The target was DNA-binding protein HU-beta from Bilophila.

Target sequence: MASKSTKKDLVQHIAKALEVSPVEAERVMLVVMRYVRRQLLEDTSVILPGIGTLAVTETAARLGRNPHTGQPVPIPPRKTIKLKVSKDLKEAMEPSETVRTGGADFDAQ

Starting minibinder sequence: PSPYARALAIKMALGGLPMHAEITEMIERDPDAGEIMLEGYKRMAAEAVRVTEDPQLREEIRYFTTIIIESLDRRLAKVRAR

In silico complex, binder last:
Amino acid sequence: MASKSTKKDLVQHIAKALEVSPVEAERVMLVVMRYVRRQLLEDTSVILPGIGTLAVTETAARLGRNPHTGQPVPIPPRKTIKLKVSKDLKEAMEPSETVRTGGADFDAQ
Amino acid sequence: PSPYARALAIKMALGGLPMHAEITEMIERDPDAGEIMLEGYKRMAAEAVRVTEDPQLREEIRYFTTIIIESLDRRLAKVRAR
């Protein structure tokens, strides 16, 4: 299984980058996370610069089957969230590519 | 909130850390150019606070952008003291 970065790792990274205390770094992180959560709960997709788009999608209503009778049973639509990875990140992950880095990605919004 | 206010809040909340990295790099390479970029960020931050009507969101934006700006001000001062 691949390595995981934790909340603590992210907070430490922000604290180092901004030269602030871990308490301040966590508060900065939470501002961003609360905003993302709020938008998704309001059915609004969120663009993550340099990464992609968290898209709110919905499975279609469909008919399942009652296993005893064989009769159709409605299955209601359900909301889900999918990450649509940006073209730039996909290209940077390609095995034969040099690493693409920089701030230009969020300027393209 | 107005579409303009929403778009600006999104830019500040989601783009603030990447923008900090960009301005830091410019400050290290060319502090005069970096300062111009930092002043641009300050203007955007002030506008975002001004147009955000929701008091809770406005305070979160103010706090976030203040931390970013103070961090960049410190970096600029360090580089110029070299």
């Amino acid at each position: 299984m691949a390595s995981k970065s934790t909340k603590k790792d992210l907070v430490q990274h922000i604290a180092k980058a901004l030269e602030v205390s871990p308490v301040e770094a966590e508060r900065v992180m939470l501002v961003v996370m609360r905003y993302v959560r709020r938008q998704l709960l309001e059915d609004t997709s969120v663009i993550l610069p340099g990464i992609g788009t968290l898209a709110v999608t919905e499975t279609a209503a469909r008919l399942g089957r009652n296993p005893h009778t064989g009769q159709p049973v409605p299955i209601p639509p359900r909301k889900t969230i999918k990450l649509k990875v940006s073209k730039d990140l996909k290209e940077a992950m390609e095995p034969s590519e040099t690493v693409r880095t920089g701030g230009a990605d969020f300027d393209a919004q | 909130p107005s579409p303009y206010a929403r778009a600006l809040a999104i830019k500040m909340a989601l783009g603030g850390l990447p923008m900090h990295a960009e301005i830091t790099e410019m400050i290290e390479r060319d502090p005069d150019a970096g300062e111009i970029m930092l002043e641009g960020y300050k203007r955007m931050a002030a506008e975002a606070v001004r147009v955000t009507e929701d008091p809770q969101l406005r305070e979160e934006i103010r706090y976030f952008t203040t931390i970013i700006i103070e961090s960049l001000d410190r970096r600029l001062a360090k580089v110029r003291a070299r």

All structures and effects came from a computational model's assessment of the interface, not from measurement.

## Round 1: p.Arg74Val

Binder Arg74, in helix 3, hydrogen-bonded to the backbone of target Leu18 and Glu19. Predicted engagement of the target by the p.Arg74Val variant waned sharply. No reliable pose emerged, probably because valine's short side chain could not donate those bonds. The starting sequence remained the working design.

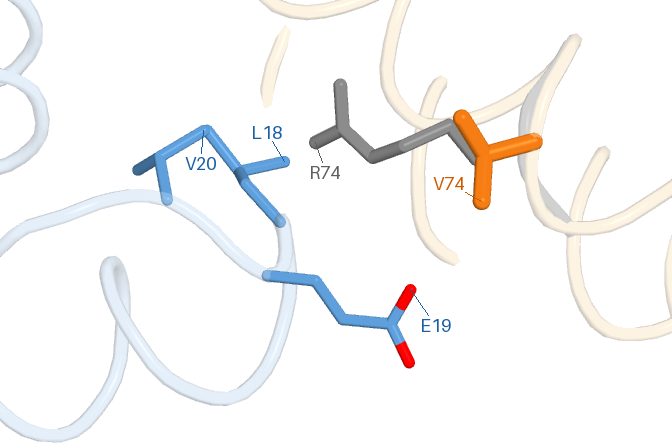
Binder p.Arg74Val overlaid on the earlier pose, with the old side chain gray, the new orange, and target Leu18, Glu19 and Val20 blue. These views use one predicted model apiece and draw its polar contacts as dashes; the description keeps to bonds found in a majority of the models.

## Round 2: p.Met19Tyr

Binder Met19, in helix 1, had no consistent contact with the target. With p.Met19Tyr, the modelled association seemed to hold. Tyrosine found no lasting partner either, which likely explained the tolerance. The change was not kept.

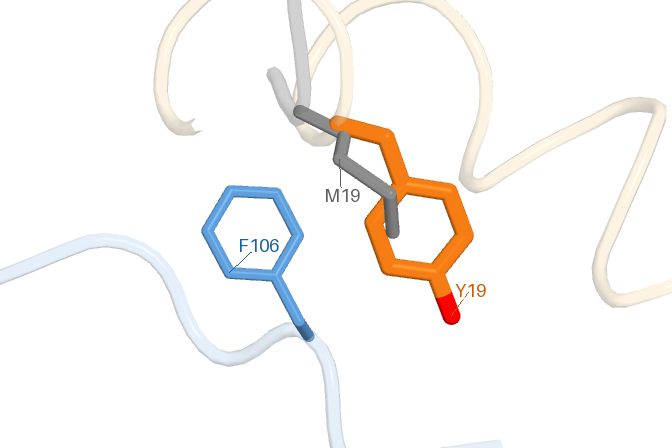
Binder p.Met19Tyr with target Phe106.

## Round 3: p.Ser71Leu

Binder Ser71, in helix 3, rested against target Leu18 and hydrogen-bonded to its backbone. Against the working design, p.Ser71Leu likely lost heavily on predicted binding and was dropped. The variant could not be placed with confidence. Leucine lacked the bonding hydroxyl and may have crowded the target backbone.

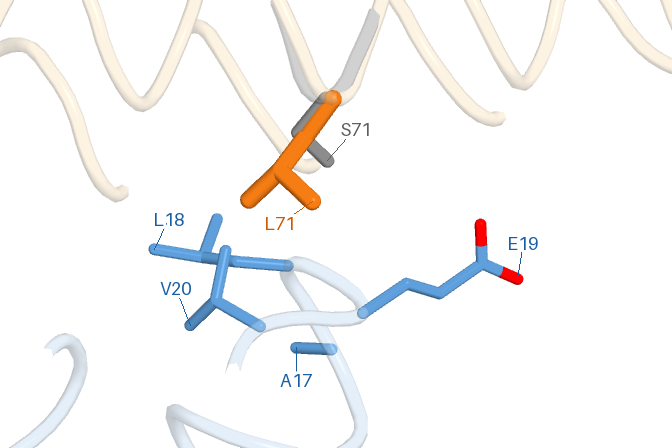
Binder p.Ser71Leu overlaid on the earlier pose, with target Ala17 through Val20.

## Round 4: p.Met19Leu and p.Lys78Arg

Binder Met19 lacked a steady partner, while Lys78 in helix 3 formed a salt bridge with target Glu19. Predicted engagement by the variant carrying p.Met19Leu and p.Lys78Arg intensified. Binder Leu19 made no regular contact, and Arg78 kept the bridge, so the contacts did not explain the gain. Neither change could be credited alone, and both entered the working design.

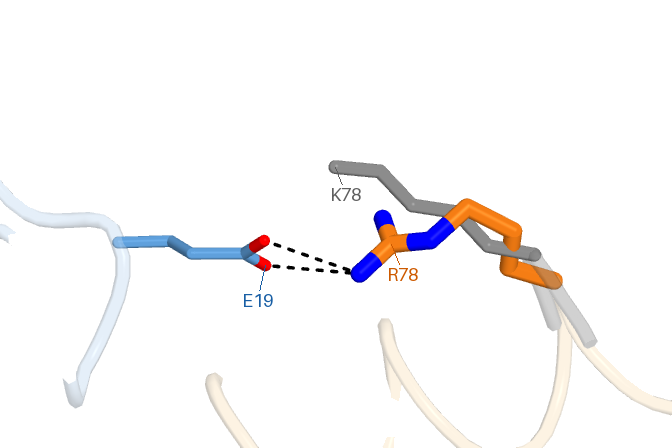
Binder p.Lys78Arg with target Glu19.

## Round 5: p.Glu60Gln

Binder Glu60, in helix 3, lay against target Val31 and formed salt bridges with target Arg34 and Arg38. With p.Glu60Gln, the computed association seemed to deteriorate greatly, leaving no dependable pose. Glutamine is similar in size but neutral, which suggested that the two arginines needed an opposing charge. Glu60 stayed.

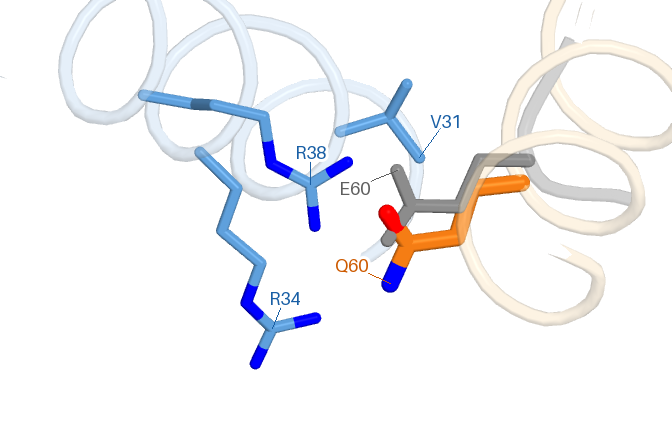
Binder p.Glu60Gln with target Val31, Arg34 and Arg38.

## Round 6: p.His20Asn

Binder His20, in helix 1, leaned on target Leu18. Against the working design, p.His20Asn likely lost by a wide margin on predicted binding and was set aside. Its position on the target was uncertain. The smaller amide perhaps could not cover the leucine as the histidine ring had.

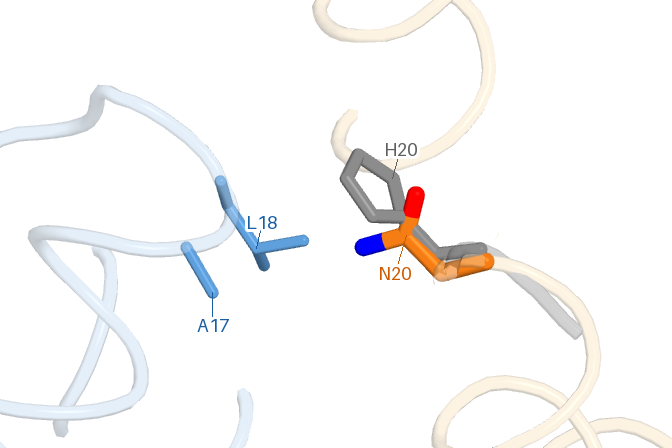
Binder p.His20Asn overlaid on the earlier pose, with target Ala17 and Leu18.

## Round 7: p.Leu14Ala and p.Arg75Val

Binder Leu14 in helix 1 packed against target Tyr35, and binder Arg75 in helix 3 paired with target Glu19. Predicted engagement waned steeply with p.Leu14Ala and p.Arg75Val, and neither was kept.

Ala14 only grazed target Val32, Ile47 and Pro49, and Val75 had no steady partner. Binder Arg74 gained a salt bridge to target Glu19, while binder Glu60 lost its bridge to target Arg38. Reduced hydrophobic burial, disturbed charge pairing or both could have been responsible.

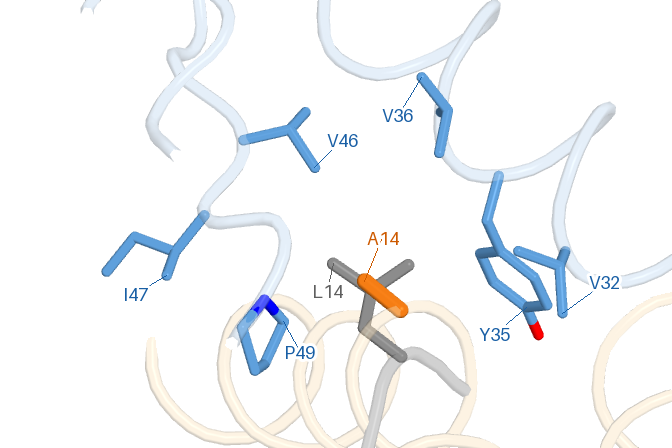
Binder p.Leu14Ala with target residues including Val32, Tyr35, Ile47 and Pro49.

## Round 8: p.Ser71Trp

This change put a large aromatic group in place of binder Ser71, which bonded to the backbone of target Leu18. With p.Ser71Trp, the modelled association seemed to deteriorate severely, and no convincing pose was found. As with leucine, added bulk and loss of the hydroxyl were plausible causes. Serine was retained.

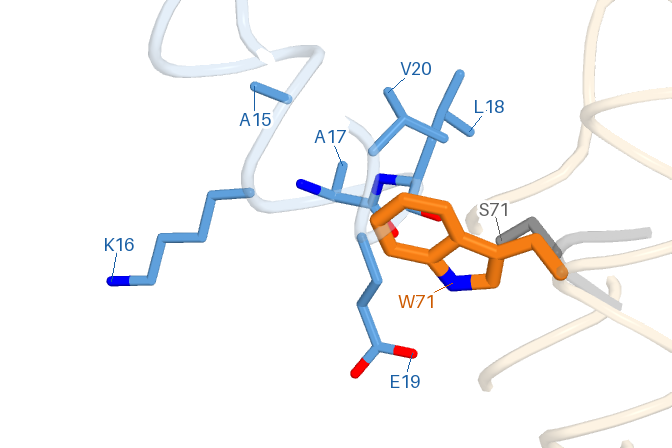
Binder p.Ser71Trp overlaid on the earlier pose, with target Ala15 through Val20.

## Round 9: p.Ile10Leu and p.Tyr63Asp

Binder Ile10 in helix 1 touched target Tyr35, and binder Tyr63 in helix 3 lay along target Arg27. Against the working design, p.Ile10Leu with p.Tyr63Asp likely lost on predicted binding, and both were dropped.

Leu10 still met Tyr35, and binder Ile67 picked up target Glu24, but Asp63 made no stable contact despite a charge complementary to Arg27. Losing the aromatic surface was a possible cause, though the changes were not separated.

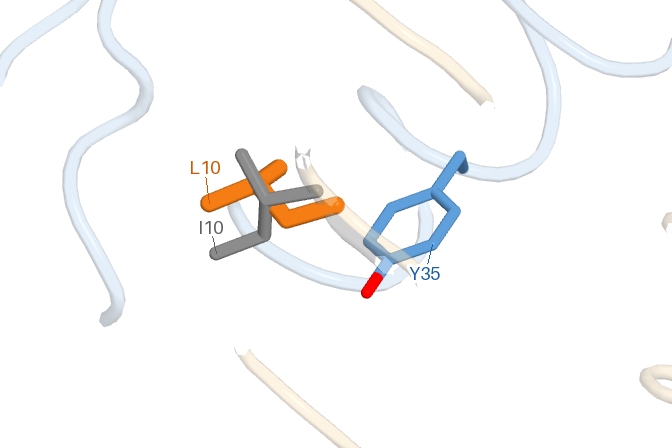
Binder p.Ile10Leu with target Tyr35.

## Round 10: p.Ala13Val

Binder Ala13, in helix 1, sat against target Tyr35. Predicted engagement by the p.Ala13Val variant intensified, and it became the working design. Val13 reached target Val32 as well as Tyr35. Binder Ala9 and Leu57 also came against that tyrosine, and Leu57 met target Arg38. The two extra methyl groups probably filled spare room on this hydrophobic surface.

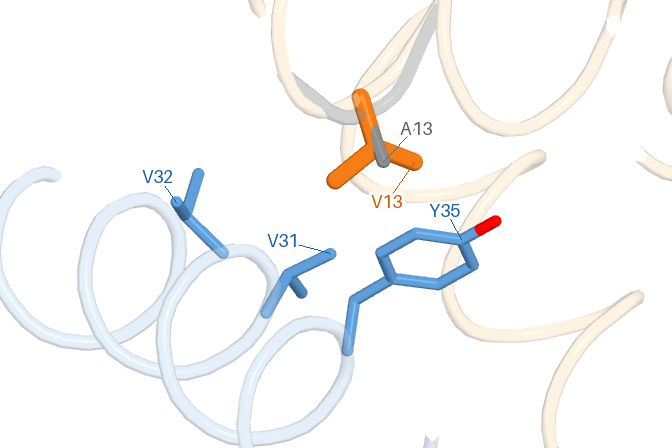
Binder p.Ala13Val with target Val31, Val32 and Tyr35.

## Round 11: p.Tyr63Trp

Binder Tyr63 rested on target Arg27. With p.Tyr63Trp, the computed association seemed to hold. Trp63 kept that contact and added target Val28, which binder Leu17 also reached. Meanwhile binder Ala9, Leu57 and Ile67 lost touch with target Tyr35, Arg38 and Val28, respectively. The larger ring apparently redistributed packing without net benefit, and tyrosine stayed.

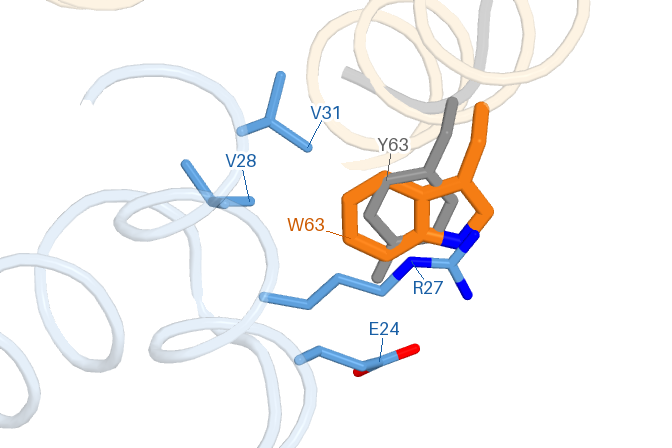
Binder p.Tyr63Trp with target Glu24, Arg27, Val28 and Val31.

## Round 12: p.Arg74Trp

Binder Arg74 donated hydrogen bonds to the target backbone at Leu18 and Glu19, where a helix gave way to a loop. Against the working design, p.Arg74Trp likely lost badly on predicted binding and was discarded. No trustworthy pose resulted. Size alone seemed insufficient, as a rigid indole offered neither arginine's charge nor its multiple donors.

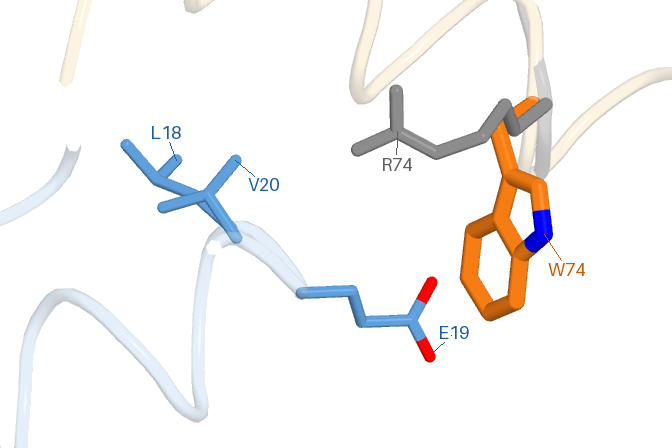
Binder p.Arg74Trp overlaid on the earlier pose, with target Leu18, Glu19 and Val20.

## Round 13: p.Ile10Val and p.Arg74Glu

Binder Ile10 contacted target Tyr35, while binder Arg74 held the backbone of target Leu18 and Glu19. Predicted engagement by the variant with p.Ile10Val and p.Arg74Glu waned drastically, and neither change advanced.

Val10 stayed against Tyr35 and added a backbone hydrogen bond to it, whereas Glu74 had no persistent contact. Glutamate could not donate arginine's bonds and may have repelled target Glu19, making it the likelier cause, although it was not tested alone.

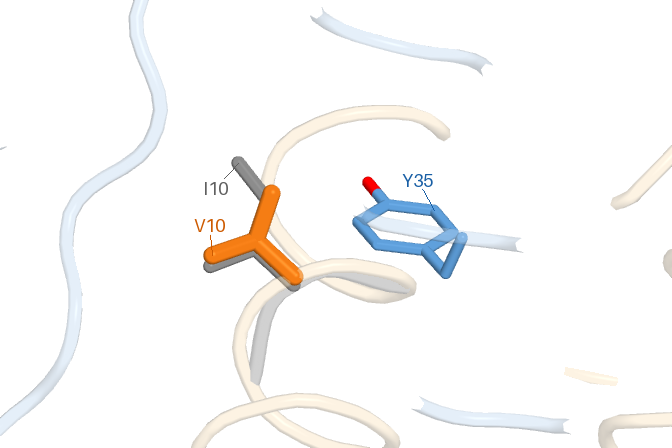
Binder p.Ile10Val with target Tyr35.

## Round 14: p.Leu17Val

Binder Leu17, in helix 1, nestled against target Ile14 and Leu18. With p.Leu17Val, the modelled association seemed to deteriorate sharply. Val17 kept no steady contact, so this hydrophobic patch probably required leucine's longer reach. The working design was unchanged.

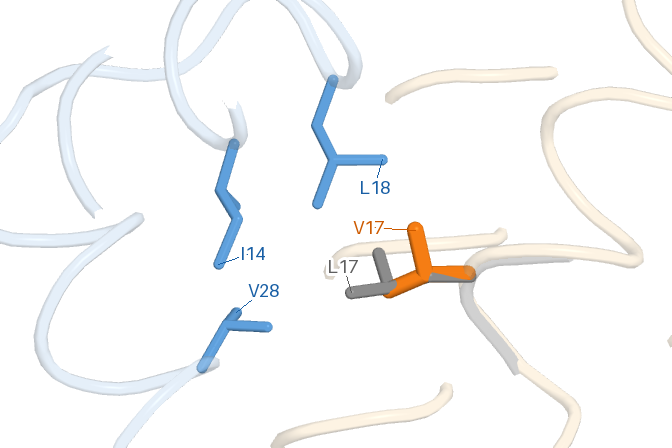
Binder p.Leu17Val with target Ile14, Leu18 and Val28.

## Round 15: p.Ile10Arg and p.Phe64Leu

Binder Ile10 lay against target Tyr35, and binder Phe64 in helix 3 covered target Val28, Val31 and Val32. Against the working design, p.Ile10Arg with p.Phe64Leu likely won on predicted binding, and both were carried forward.

Arg10 only brushed Tyr35, while Leu64 retained Val28 and Val31. Binder Leu17 gained target Val28, but binder Ala9, Leu57 and Ile68 lost target Tyr35, Arg38 and Leu18, respectively. Leucine may have fitted the valines more comfortably, but the contacts did not clearly explain the gain, and neither change was isolated.

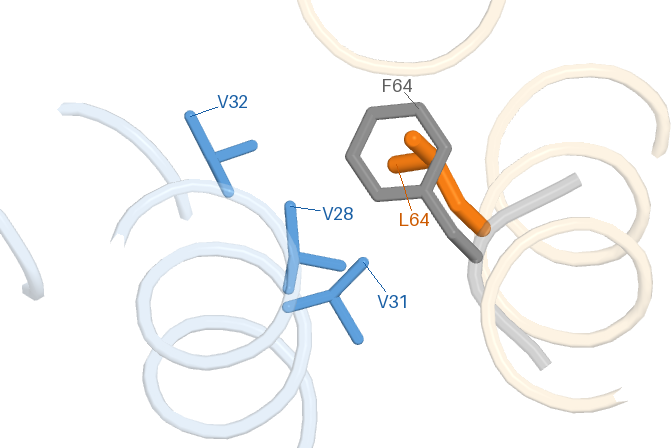
Binder p.Phe64Leu with target Val28, Val31 and Val32.

## Round 16: p.Glu60Ile and p.Arg78Lys

Binder Glu60 touched target Val31 and bridged to Arg34 and Arg38, while binder Arg78 paired with target Glu19. Predicted engagement waned greatly with p.Glu60Ile and p.Arg78Lys, and both were discarded.

Lys78 kept its bridge, but Ile60 retained only Val31. Binder Tyr63 gained packing against target Glu24 and Val28, plus a hydrogen bond to Glu24. Binder Val13 lost target Val32, and binder Leu17 and Ile67 lost target Val28. Together with round 5, this pointed to the missing negative charge, though lysine may have contributed.

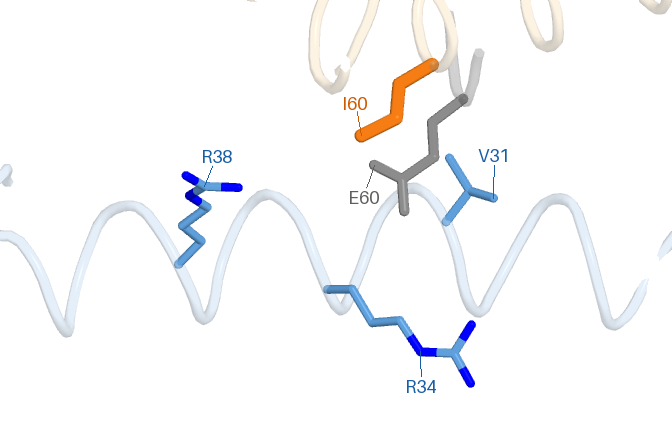
Binder p.Glu60Ile with target Val31, Arg34 and Arg38.

## Round 17: p.Pro18Arg and p.Arg74His

Binder Pro18 in helix 1 rested on target Phe106, and binder Arg74 bonded to the backbone of target Leu18 and Glu19. With p.Pro18Arg and p.Arg74His, the computed association seemed to deteriorate severely, and neither was kept.

Arg18 had no stable partner, His74 merely skimmed Glu19, and binder Leu17 lost target Val28. Histidine was probably too short to replace arginine, but removing the proline could also have mattered.

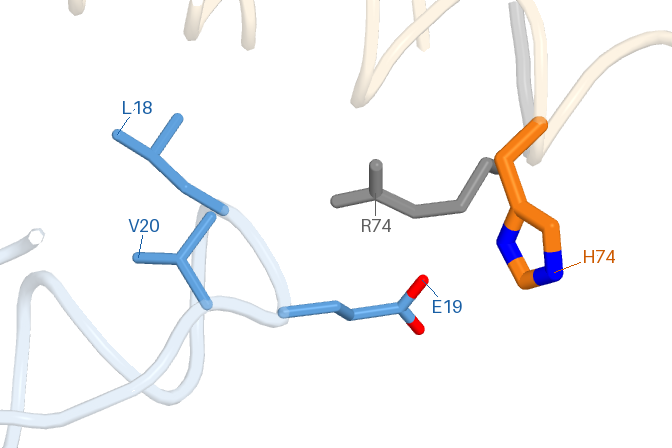
Binder p.Arg74His with target Leu18, Glu19 and Val20.

## Final design

The best design came from round 15 and carried p.Ile10Arg, p.Ala13Val, p.Met19Leu, p.Phe64Leu and p.Lys78Arg. It ranked far above the start in predicted binding, with a confidently modelled interface.

Final sequence: PSPYARALARKMVLGGLPLHAEITEMIERDPDAGEIMLEGYKRMAAEAVRVTEDPQLREEIRYLTTIIIESLDRRLARVRAR

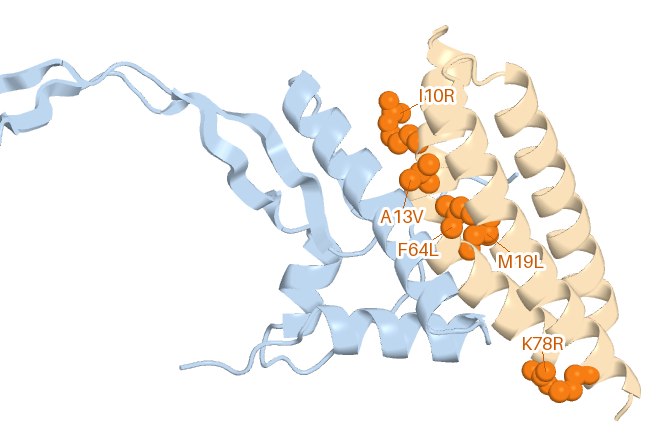
The final complex, with the target pale blue, the binder pale orange and side chains differing from the start as orange spheres.

The predictions favored a hydrophobic face spanning binder helices 1 and 3. Binder Val13, Leu14 and Leu57 gathered around target Tyr35, binder Leu17 and His20 covered target Leu18, and binder Leu64 and Ile67 met target Val28. Either tyrosine or tryptophan at binder position 63 suited target Arg27.

Around that face, they favored specific polar groups on the binder: an acid at 60 for target Arg34 and Arg38, a small hydroxyl at 71 and arginine at 74 for the target backbone around Leu18, and a positive charge at 78 for target Glu19. They disfavored neutralizing binder position 60, putting bulk at 71, replacing Arg74, or shortening Leu17, His20 and, less certainly, Leu14.